A minibinder for a PadR family regulator

A tyrosine on one of the target's helices was the landmark of this site, offering an aromatic ring among leucines and charged side chains. Nearby lay a strand bearing a tryptophan and a loop with consecutive prolines. The target was a PadR family transcriptional regulator from Cellulomonas, possibly a single domain of it, and the binder had 77 residues.

Target sequence: MEPTAEGVLTQMRKGVLEFCVLAYLRSGPAYGLEIATELGRHESLFTSEGTLYPLLARLRKQGWVETTWQESRSGPPRRYYSLTDEGRAAVRTFAAIWVPFSEGVDAVLGKAS

Starting binder: GLSPEELEDLAFKQVFVSERKIAEAQEQIALPPSERDDKLRKELITFFEEKIPIFKQYGILQDQIPWFEMFIAKLRQ

This is the structural model for those sequences.
């Protein structure tokens, strides 16, 4: 059976998507829908909100994000996610490794610069 | 009973799954009733009505309940 493009993308997103969320949070706190909306702008990165919730819960349990409540005049209070010091360090490590990693993948695929 | 950790996990999940519905409700309420999507309106009312007893049962997200009640009332206009 030939693999589908979506099936391959699902495998490629494993382990990467967490750091994309952390990278987005470098610009400031965000609530879940904001994060989902940003990831959804990039078809290769987004799957579903059902995928995002467990990821955010895992990041919080790992101590890479923390949450706070923020009141709103136009709607219910929202739960905001922000990076911890550990989360900030994790995204720095990922960003530094990503360049040589992606260059290695390109080299193996035959994509010269 | 649920443990304090299990209650926090439940509240965490319920806030997350509600956020799109809240945004959709606010968008529909901003429209004149004649311009609203009747299928979506009914789905939103059902969603909020189903969540309120869960929040009450577990003692979570109590400050969300008045907003959900207000959304239901406005969507029924």
């Amino acid at each position: 059976m030939e693999p589908t493009a979506e099936g391959v993308l699902t495998q490629m997103r494993k382990g990467v998507l967490e750091f994309c969320v952390l990278a987005y949070l470098r610009s400031g706190p965000a609530y879940g829908l904001e994060i989902a909306t940003e990831l959804g702008r990039h078809e290769s990165l987004f799957t579903s909100e059902g995928t995002l919730y467990p990821l955010l819960a895992r990041l919080r349990k790992q101590g890479w994000v923390e949450t706070t409540w923020q009141e709103s005049r136009s709607g219910p209070p929202r739960r905001y996610y922000s990076l911890t010091d550990e989360g900030r360090a994790a995204v720095r490590t990922f960003a530094a490794i990503w360049v040589p990693f992606s260059e290695g993948v390109d080299a193996v695929l035959g994509k010269a610069s | 009973g649920l443990s304090p950790e299990e209650l926090e996990d439940l509240a965490f999940k319920q806030v997350f799954v509600s956020e799109r519905k809240i945004a959709e409700a606010q968008e529909q309420i901003a429209l004149p009733p004649s311009e609203r999507d009747d299928k979506l309106r009914k789905e939103l009312i059902t969603f909020f009505e189903e969540k309120i007893p869960i929040f009450k049962q577990y003692g979570i997200l109590q400050d969300q309940i008045p907003w959900f009640e207000m959304f239901i009332a406005k969507l029924r206009q």

All structures and outcomes described here came from computation, and none from experiment.

At the start, the binder's first helix ran past that tyrosine, Tyr53, and reached from the target's Arg60 to its Ser74. The third helix lay against the target loop containing Pro76 and Pro77. Every mutation was made in the binder, and each design was compared with the baseline, the best design up to that point.

1. Lysine 13 to tyrosine, in the first helix, together with glutamine 64 to tryptophan, in the third, was predicted to be helpful. Tyr13 rested on the target's Tyr53, as the lysine had. Trp64 kept the glutamine's hydrogen bond to the backbone of target Pro77 and added packing against Trp69 and Pro76, while binder Asp63 no longer sat near the like-charged target Glu71. Aromatic rings suit such surfaces, but neither mutation could be credited separately. Both entered the baseline.

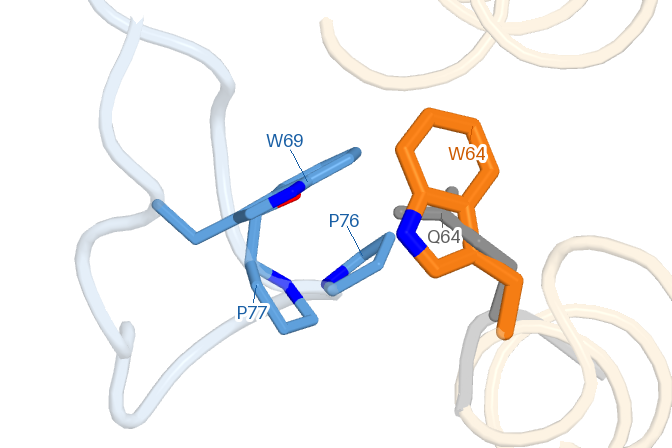
Glutamine 64 to tryptophan, with the old side chain in gray, the new one in orange and target residues Trp69, Pro76 and Pro77 in blue. Dashes in these pictures mark polar contacts in a single prediction; the text counts only contacts that most of the models share.

2. Shortening glutamate 19 to aspartate was predicted to be harmful. The glutamate, in the first helix, had hydrogen-bonded to the backbone of target Gly32 and Leu33. Aspartate kept Gly32 but lost Leu33, forming a salt bridge and a backbone hydrogen bond with target Arg78 instead. Binder Trp64 also lost its bond to Pro77. The longer side chain's reach apparently mattered more than a new charge pair.

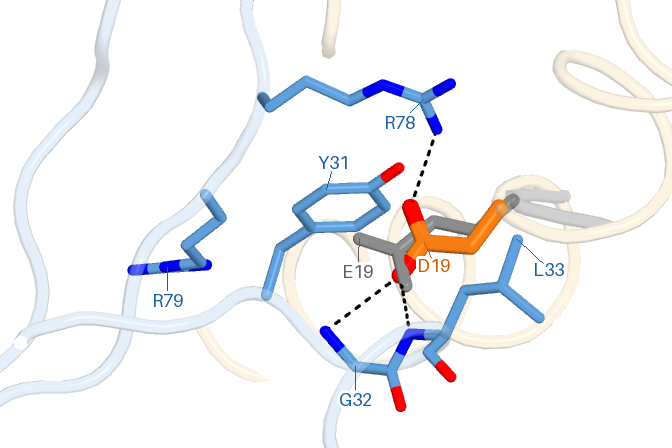
Glutamate 19 to aspartate, near target Gly32, Leu33 and Arg78.

3. Glutamine 26 to arginine, farther along the same helix, was harmful in the prediction. A hydrogen bond to the backbone of target Ser74 gave way to simple packing, and the new positive charge lay close to target Arg78. Binder Asp9 gained a backbone hydrogen bond with Tyr53, but Leu61 left target Trp69 and Trp64 lost its bond to Pro77. The missing Ser74 bond and charge repulsion were both plausible causes.

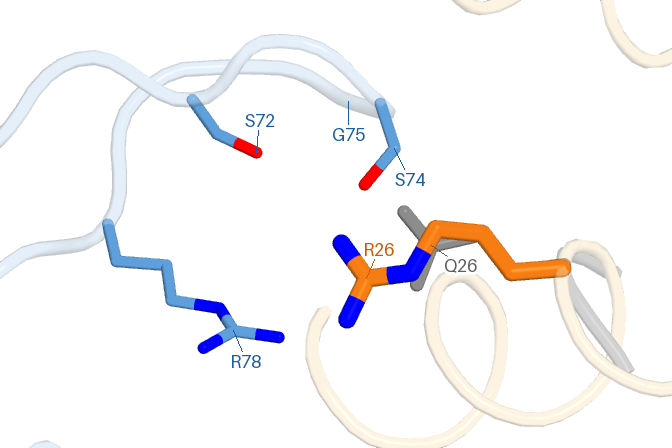
Glutamine 26 to arginine, beside target Ser74 and Arg78.

4. Aspartate 9 to glycine with phenylalanine 16 to isoleucine, both in the first helix, was predicted to be harmless, leaving the design about level. Gly9 gave up a salt bridge to target Lys61 and only grazed Tyr53. Phe16 had lain among target Glu49, Leu52, Tyr53 and Leu56, whereas isoleucine reached only Tyr53. Binder Glu19 gained packing on Tyr31, and Glu8 lost its salt bridge to Arg79. The contacts did not explain why these losses cost so little. The baseline stayed unchanged.

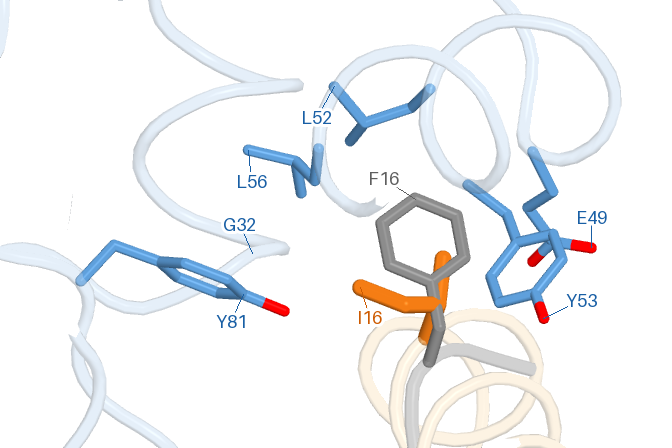
Phenylalanine 16 to isoleucine, among target Glu49, Leu52, Tyr53 and Leu56.

5. Phenylalanine 16 to valine combined with phenylalanine 71 to leucine was predicted to be very harmful. The binder could no longer be placed on the target with confidence, so no new contacts could be read. Phe16 had occupied the hollow beside target Tyr53, and Phe71, in the third helix, had touched target Pro76. Shrinking both may have weakened separate supports at once, although the blame could not be divided.

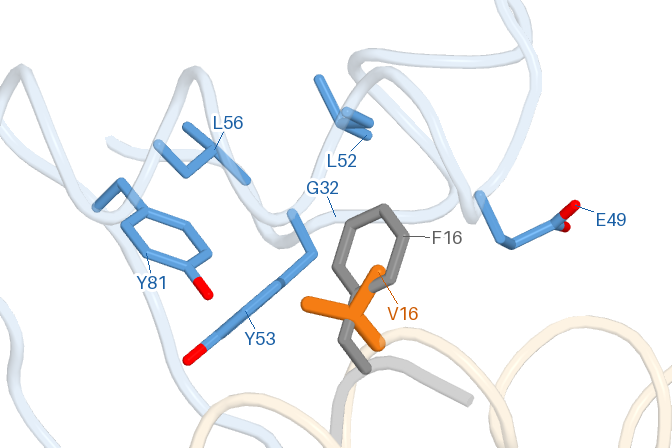
Phenylalanine 16 to valine, with target Glu49, Leu52, Tyr53 and Leu56.

6. The prediction for phenylalanine 12 to leucine, in the first helix, was helpful. The ring had touched target Tyr53, Leu56, Ala57, Arg60, Arg79 and Tyr81, while leucine packed only against the arginines. However, binder Asp9 and Tyr13 each gained a backbone hydrogen bond with Tyr53. The smaller side chain may have let the helix settle more comfortably, a reminder that broad contact need not mean good fit. Leu12 joined the baseline.

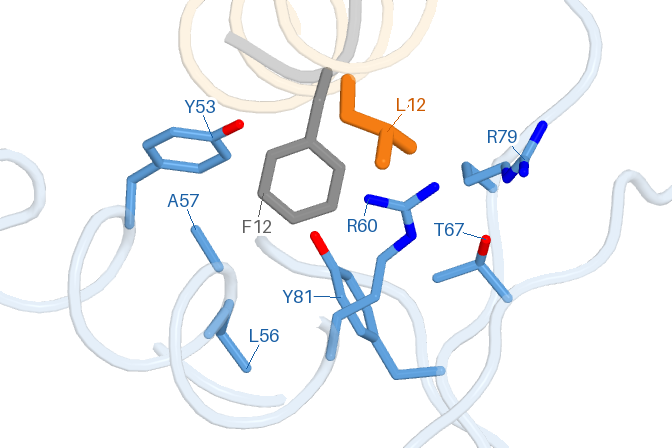
Phenylalanine 12 to leucine, near target Tyr53, Arg60, Arg79 and Tyr81.

7. A design carrying leucine 12 to arginine and glutamate 19 to glutamine was predicted to be severely harmful. Arg12 still packed on target Arg60 and Arg79 but brought a positive charge between them. Gln19 abandoned the Gly32 and Leu33 backbone for target Arg78 and Arg79. Binder Gln26 gained hydrogen bonds, while Glu5 and Glu8 lost salt bridges to Lys61 and Arg79, and Asp9 lost its bond with Tyr53. Repulsion and the displaced residue 19 could each have contributed.

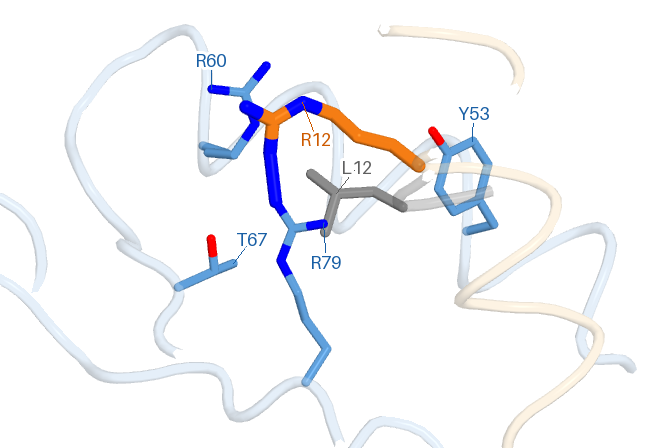
Leucine 12 to arginine, beside target Arg60 and Arg79.

8. Glutamate 19 to glutamine, this time with arginine 20 to lysine, also came out as very harmful in the model. Gln19 held the backbone of target Gly32 but not that of Leu33. Arg20 had packed on Leu33 and formed a salt bridge with target Glu49, whereas lysine scarcely reached either. A carboxylate accepts hydrogen bonds more strongly than an amide, and arginine extends farther than lysine, so these conservative mutations may together have loosened one patch.

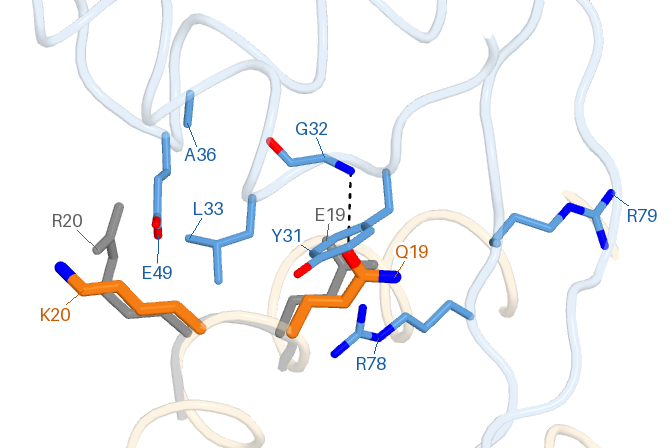
Glutamate 19 to glutamine and arginine 20 to lysine, with target Gly32, Leu33 and Glu49.

9. Glutamine 26 to glutamate was predicted to be harmful. It formed a salt bridge with target Arg78 but surrendered the hydrogen bond to the Ser74 backbone, and binder Asp63 lost touch with Pro77. Since both charges had now fared worse here, the likelier lesson was that the neutral amide's bond to the loop mattered.

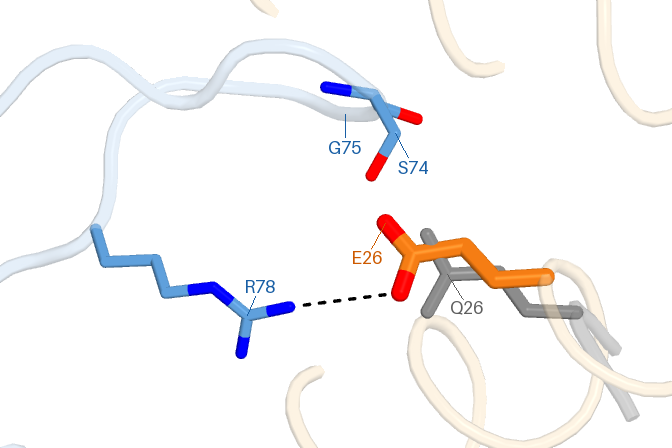
Glutamine 26 to glutamate, next to target Ser74 and Arg78.

10. Changing tryptophan 64 to tyrosine had a helpful predicted effect. Tyrosine retained the packing on target Pro76 and Pro77 and the hydrogen bond to the Pro77 backbone, while giving up contact with Trp69. No new contact explained the gain, though the smaller ring may have fitted the prolines more easily. Tyr64 was carried into the baseline.

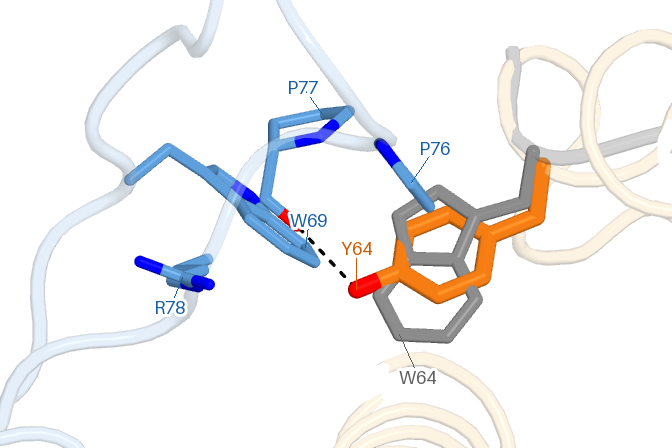
Tryptophan 64 to tyrosine, against target Trp69, Pro76 and Pro77.

11. Aspartate 63 to serine, paired with tyrosine 64 to tryptophan, was predicted to be harmful. Asp63, in the third helix, had rested on target Pro77, which serine merely brushed. Trp64 regained target Trp69 and kept the backbone hydrogen bond, but no longer packed on Pro77. Tryptophan had already trailed tyrosine here, so the serine's own effect remained uncertain.

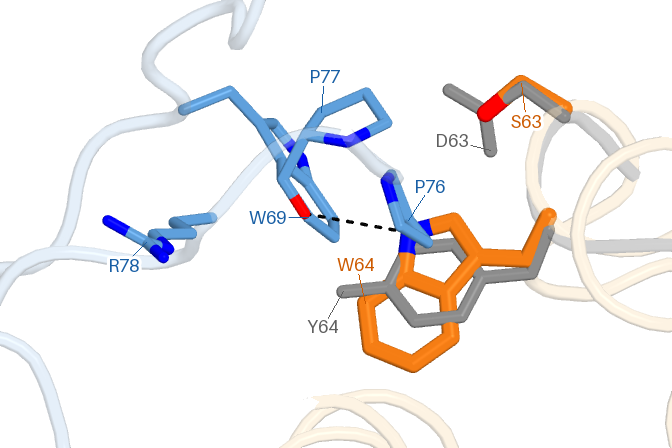
Tyrosine 64 to tryptophan and aspartate 63 to serine, near target Trp69, Pro76 and Pro77.

12. Glutamate 8 to lysine and valine 15 to glutamate, both in the first helix, were together predicted to be strongly harmful. Lys8 replaced salt bridges to target Arg60 and Arg79 with a like charge near Arg60. Glu15 kept the valine's contact with target Trp69 and added a salt bridge and a hydrogen bond to Arg79. Binder Leu12 now touched Tyr53, but Asp9 lost its salt bridge to Arg60 and Tyr13 its bond with Tyr53. Reversing a charge against this basic patch was a likely cause, though it was not tested alone.

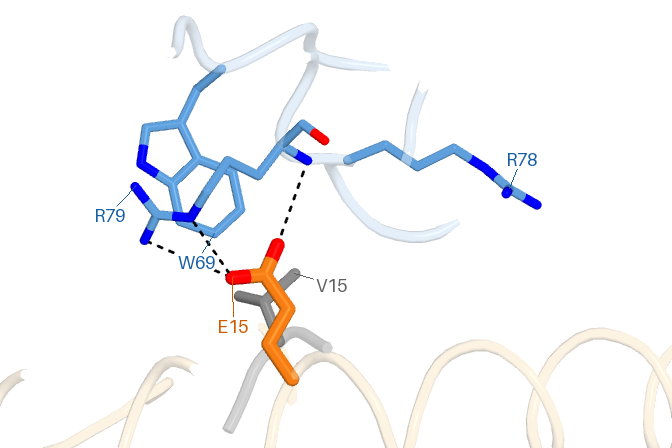
Valine 15 to glutamate, beside target Trp69 and Arg79.

13. Phenylalanine 16 to leucine, made alone, was harmful by prediction. Leucine still touched target Gly32, Glu49, Leu52 and Tyr53 but fell short of Leu56. Binder Tyr13 lost its backbone hydrogen bond with Tyr53, although Gln26 gained a bond to Ser74. On this baseline, the ring seemed to fill the hollow better.

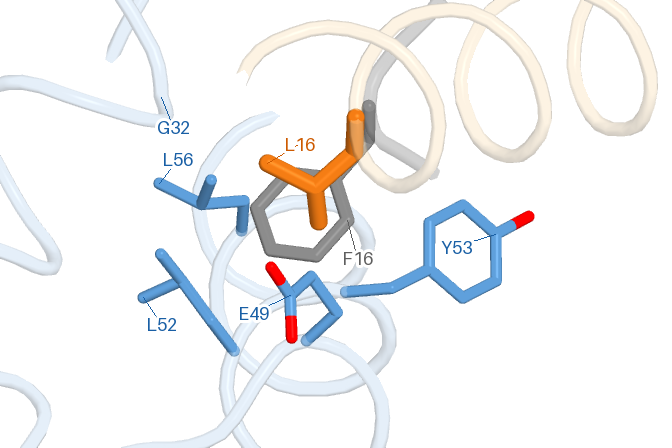
Phenylalanine 16 to leucine, among target Gly32, Glu49, Leu52, Tyr53 and Leu56.

14. Leucine 12 to methionine with tyrosine 64 to tryptophan was predicted to be harmful. Methionine extended the leucine's contacts with target Arg60 and Arg79 to Tyr53 and Tyr81, partly resembling the original phenylalanine. Trp64 stayed on the target prolines but lacked the hydrogen bond to Pro77. The tryptophan alone might have accounted for the decline, and the wider packing at 12 did not rescue it.

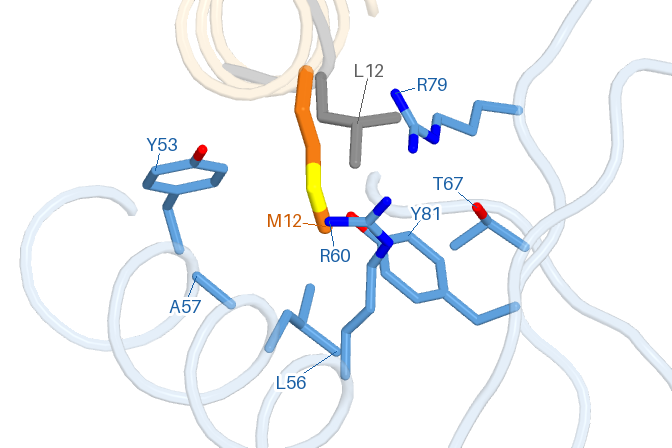
Leucine 12 to methionine, near target Tyr53, Arg60, Arg79 and Tyr81.

15. For phenylalanine 16 to histidine, the predicted effect was harmful. Histidine hydrogen-bonded to the backbone of target Glu49 and packed on Glu49, Leu52 and Tyr53, but lost Gly32 and Leu56. Binder Tyr13 again lost its bond with Tyr53. A smaller, polar ring was probably a poorer match for a hollow lined with leucines.

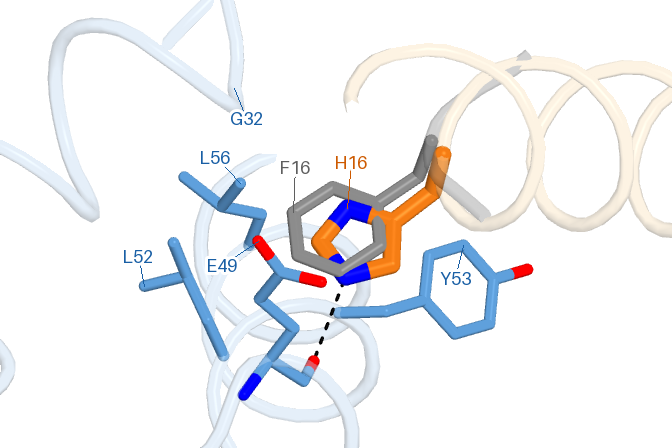
Phenylalanine 16 to histidine, with target Glu49, Leu52, Tyr53 and Leu56.

16. Aspartate 63 to leucine was predicted to be harmful. Leucine packed on target Pro77 as aspartate had, and binder Tyr64 gained contact with Trp69, so the contacts offered no clear explanation. Aspartate often stabilizes the start of a helix, and it may have served the binder's own fold here.

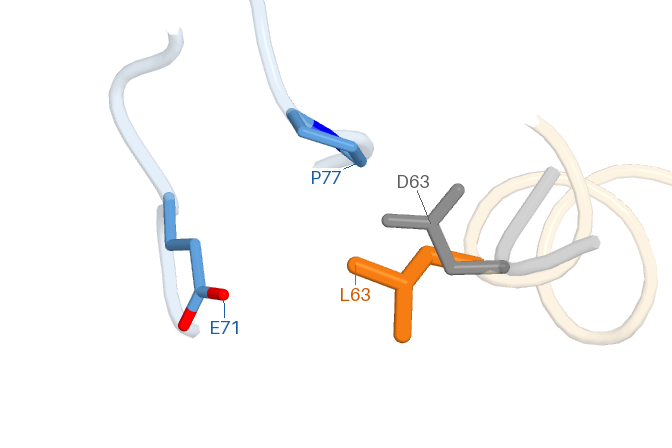
Aspartate 63 to leucine, near target Glu71 and Pro77.

17. The model found phenylalanine 16 to methionine harmful. Methionine touched target Gly32, Glu49 and Tyr53 but reached neither Leu52 nor Leu56. Binder Glu8 lost its salt bridge to Arg60, and Tyr13 its bond with Tyr53. A flexible hydrophobic chain apparently did not reproduce the shape of the ring.

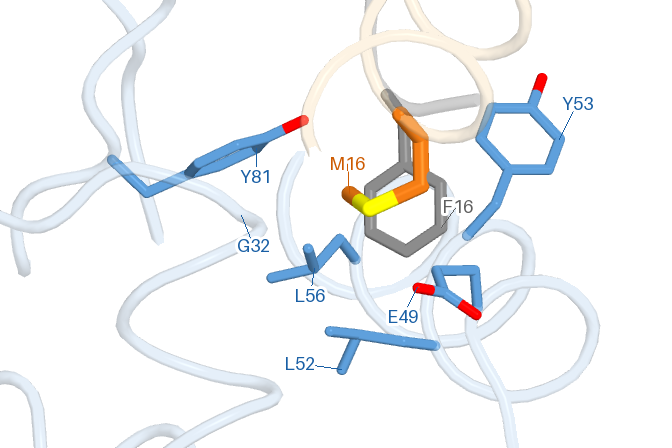
Phenylalanine 16 to methionine, among target Gly32, Glu49, Leu52, Tyr53 and Leu56.

18. Glutamate 5 to aspartate together with phenylalanine 16 to valine was predicted to be harmful. Near the start of the first helix, Asp5 lost the salt bridge to target Lys61 and found no steady partner. Valine retained only target Glu49 and Tyr53, and binder Tyr13 lost its bond with Tyr53. Either shortening could have been responsible. The binder remained placed, suggesting that valine alone had not caused the collapse in design 5, although the baselines differed.

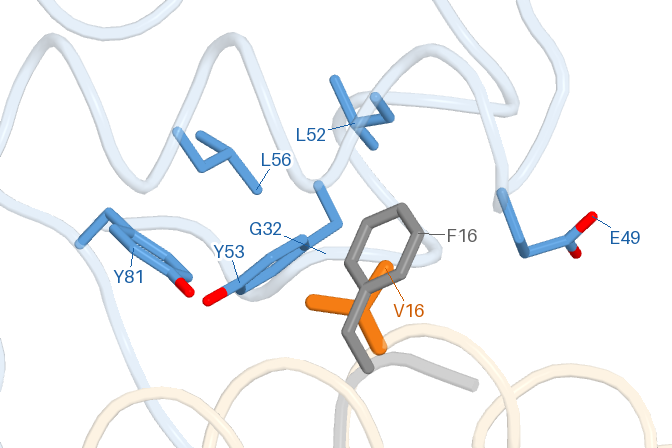
Phenylalanine 16 to valine, near target Glu49, Leu52, Tyr53 and Leu56.

Design 10 was the best overall. It differed from the start by phenylalanine 12 to leucine, lysine 13 to tyrosine and glutamine 64 to tyrosine. It was predicted to be far better than the starting binder, with a confidently modelled interface.

Final binder: GLSPEELEDLALYQVFVSERKIAEAQEQIALPPSERDDKLRKELITFFEEKIPIFKQYGILQDYIPWFEMFIAKLRQ

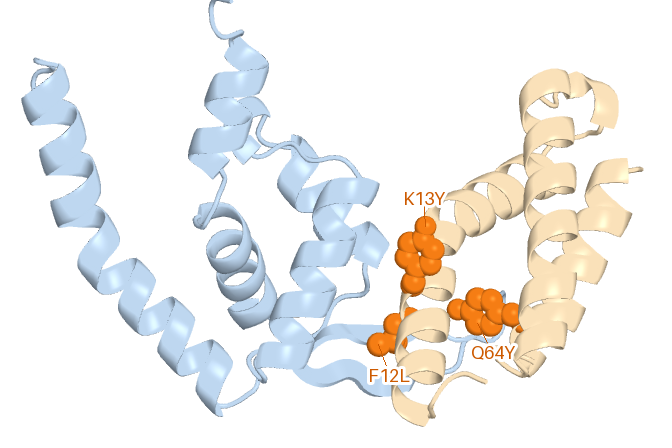
The final complex, with the target in pale blue, the binder in pale orange and the side chains that differ from the start as orange spheres.

The predictions favored a first helix with acidic residues at 5, 8 and 9 facing the target's Arg60, Lys61 and Arg79, and a compact leucine at 12. Around target Tyr53 they favored phenylalanine at 16, which reached Leu52 and Leu56, although isoleucine was tolerated in one paired design on an earlier baseline. Tyrosine at 13 also lay there, but its separate worth was unknown. Farther along, the preferred polar groups were glutamate at 19 for the Gly32 and Leu33 backbone, arginine at 20 for Glu49, and neutral glutamine at 26 for the Ser74 backbone. Against the target's proline loop, the predictions favored aspartate at 63 and tyrosine at 64, accompanied by the untested binder residues Ile22 and Trp67.

They weighed against positive charge near the target's arginines, greater bulk at 12 or 64, and, on the final baseline, smaller or more flexible side chains at 16. They also discouraged trading the hydrogen bonds made by 19 and 26 to the target's backbone for a salt bridge to Arg78.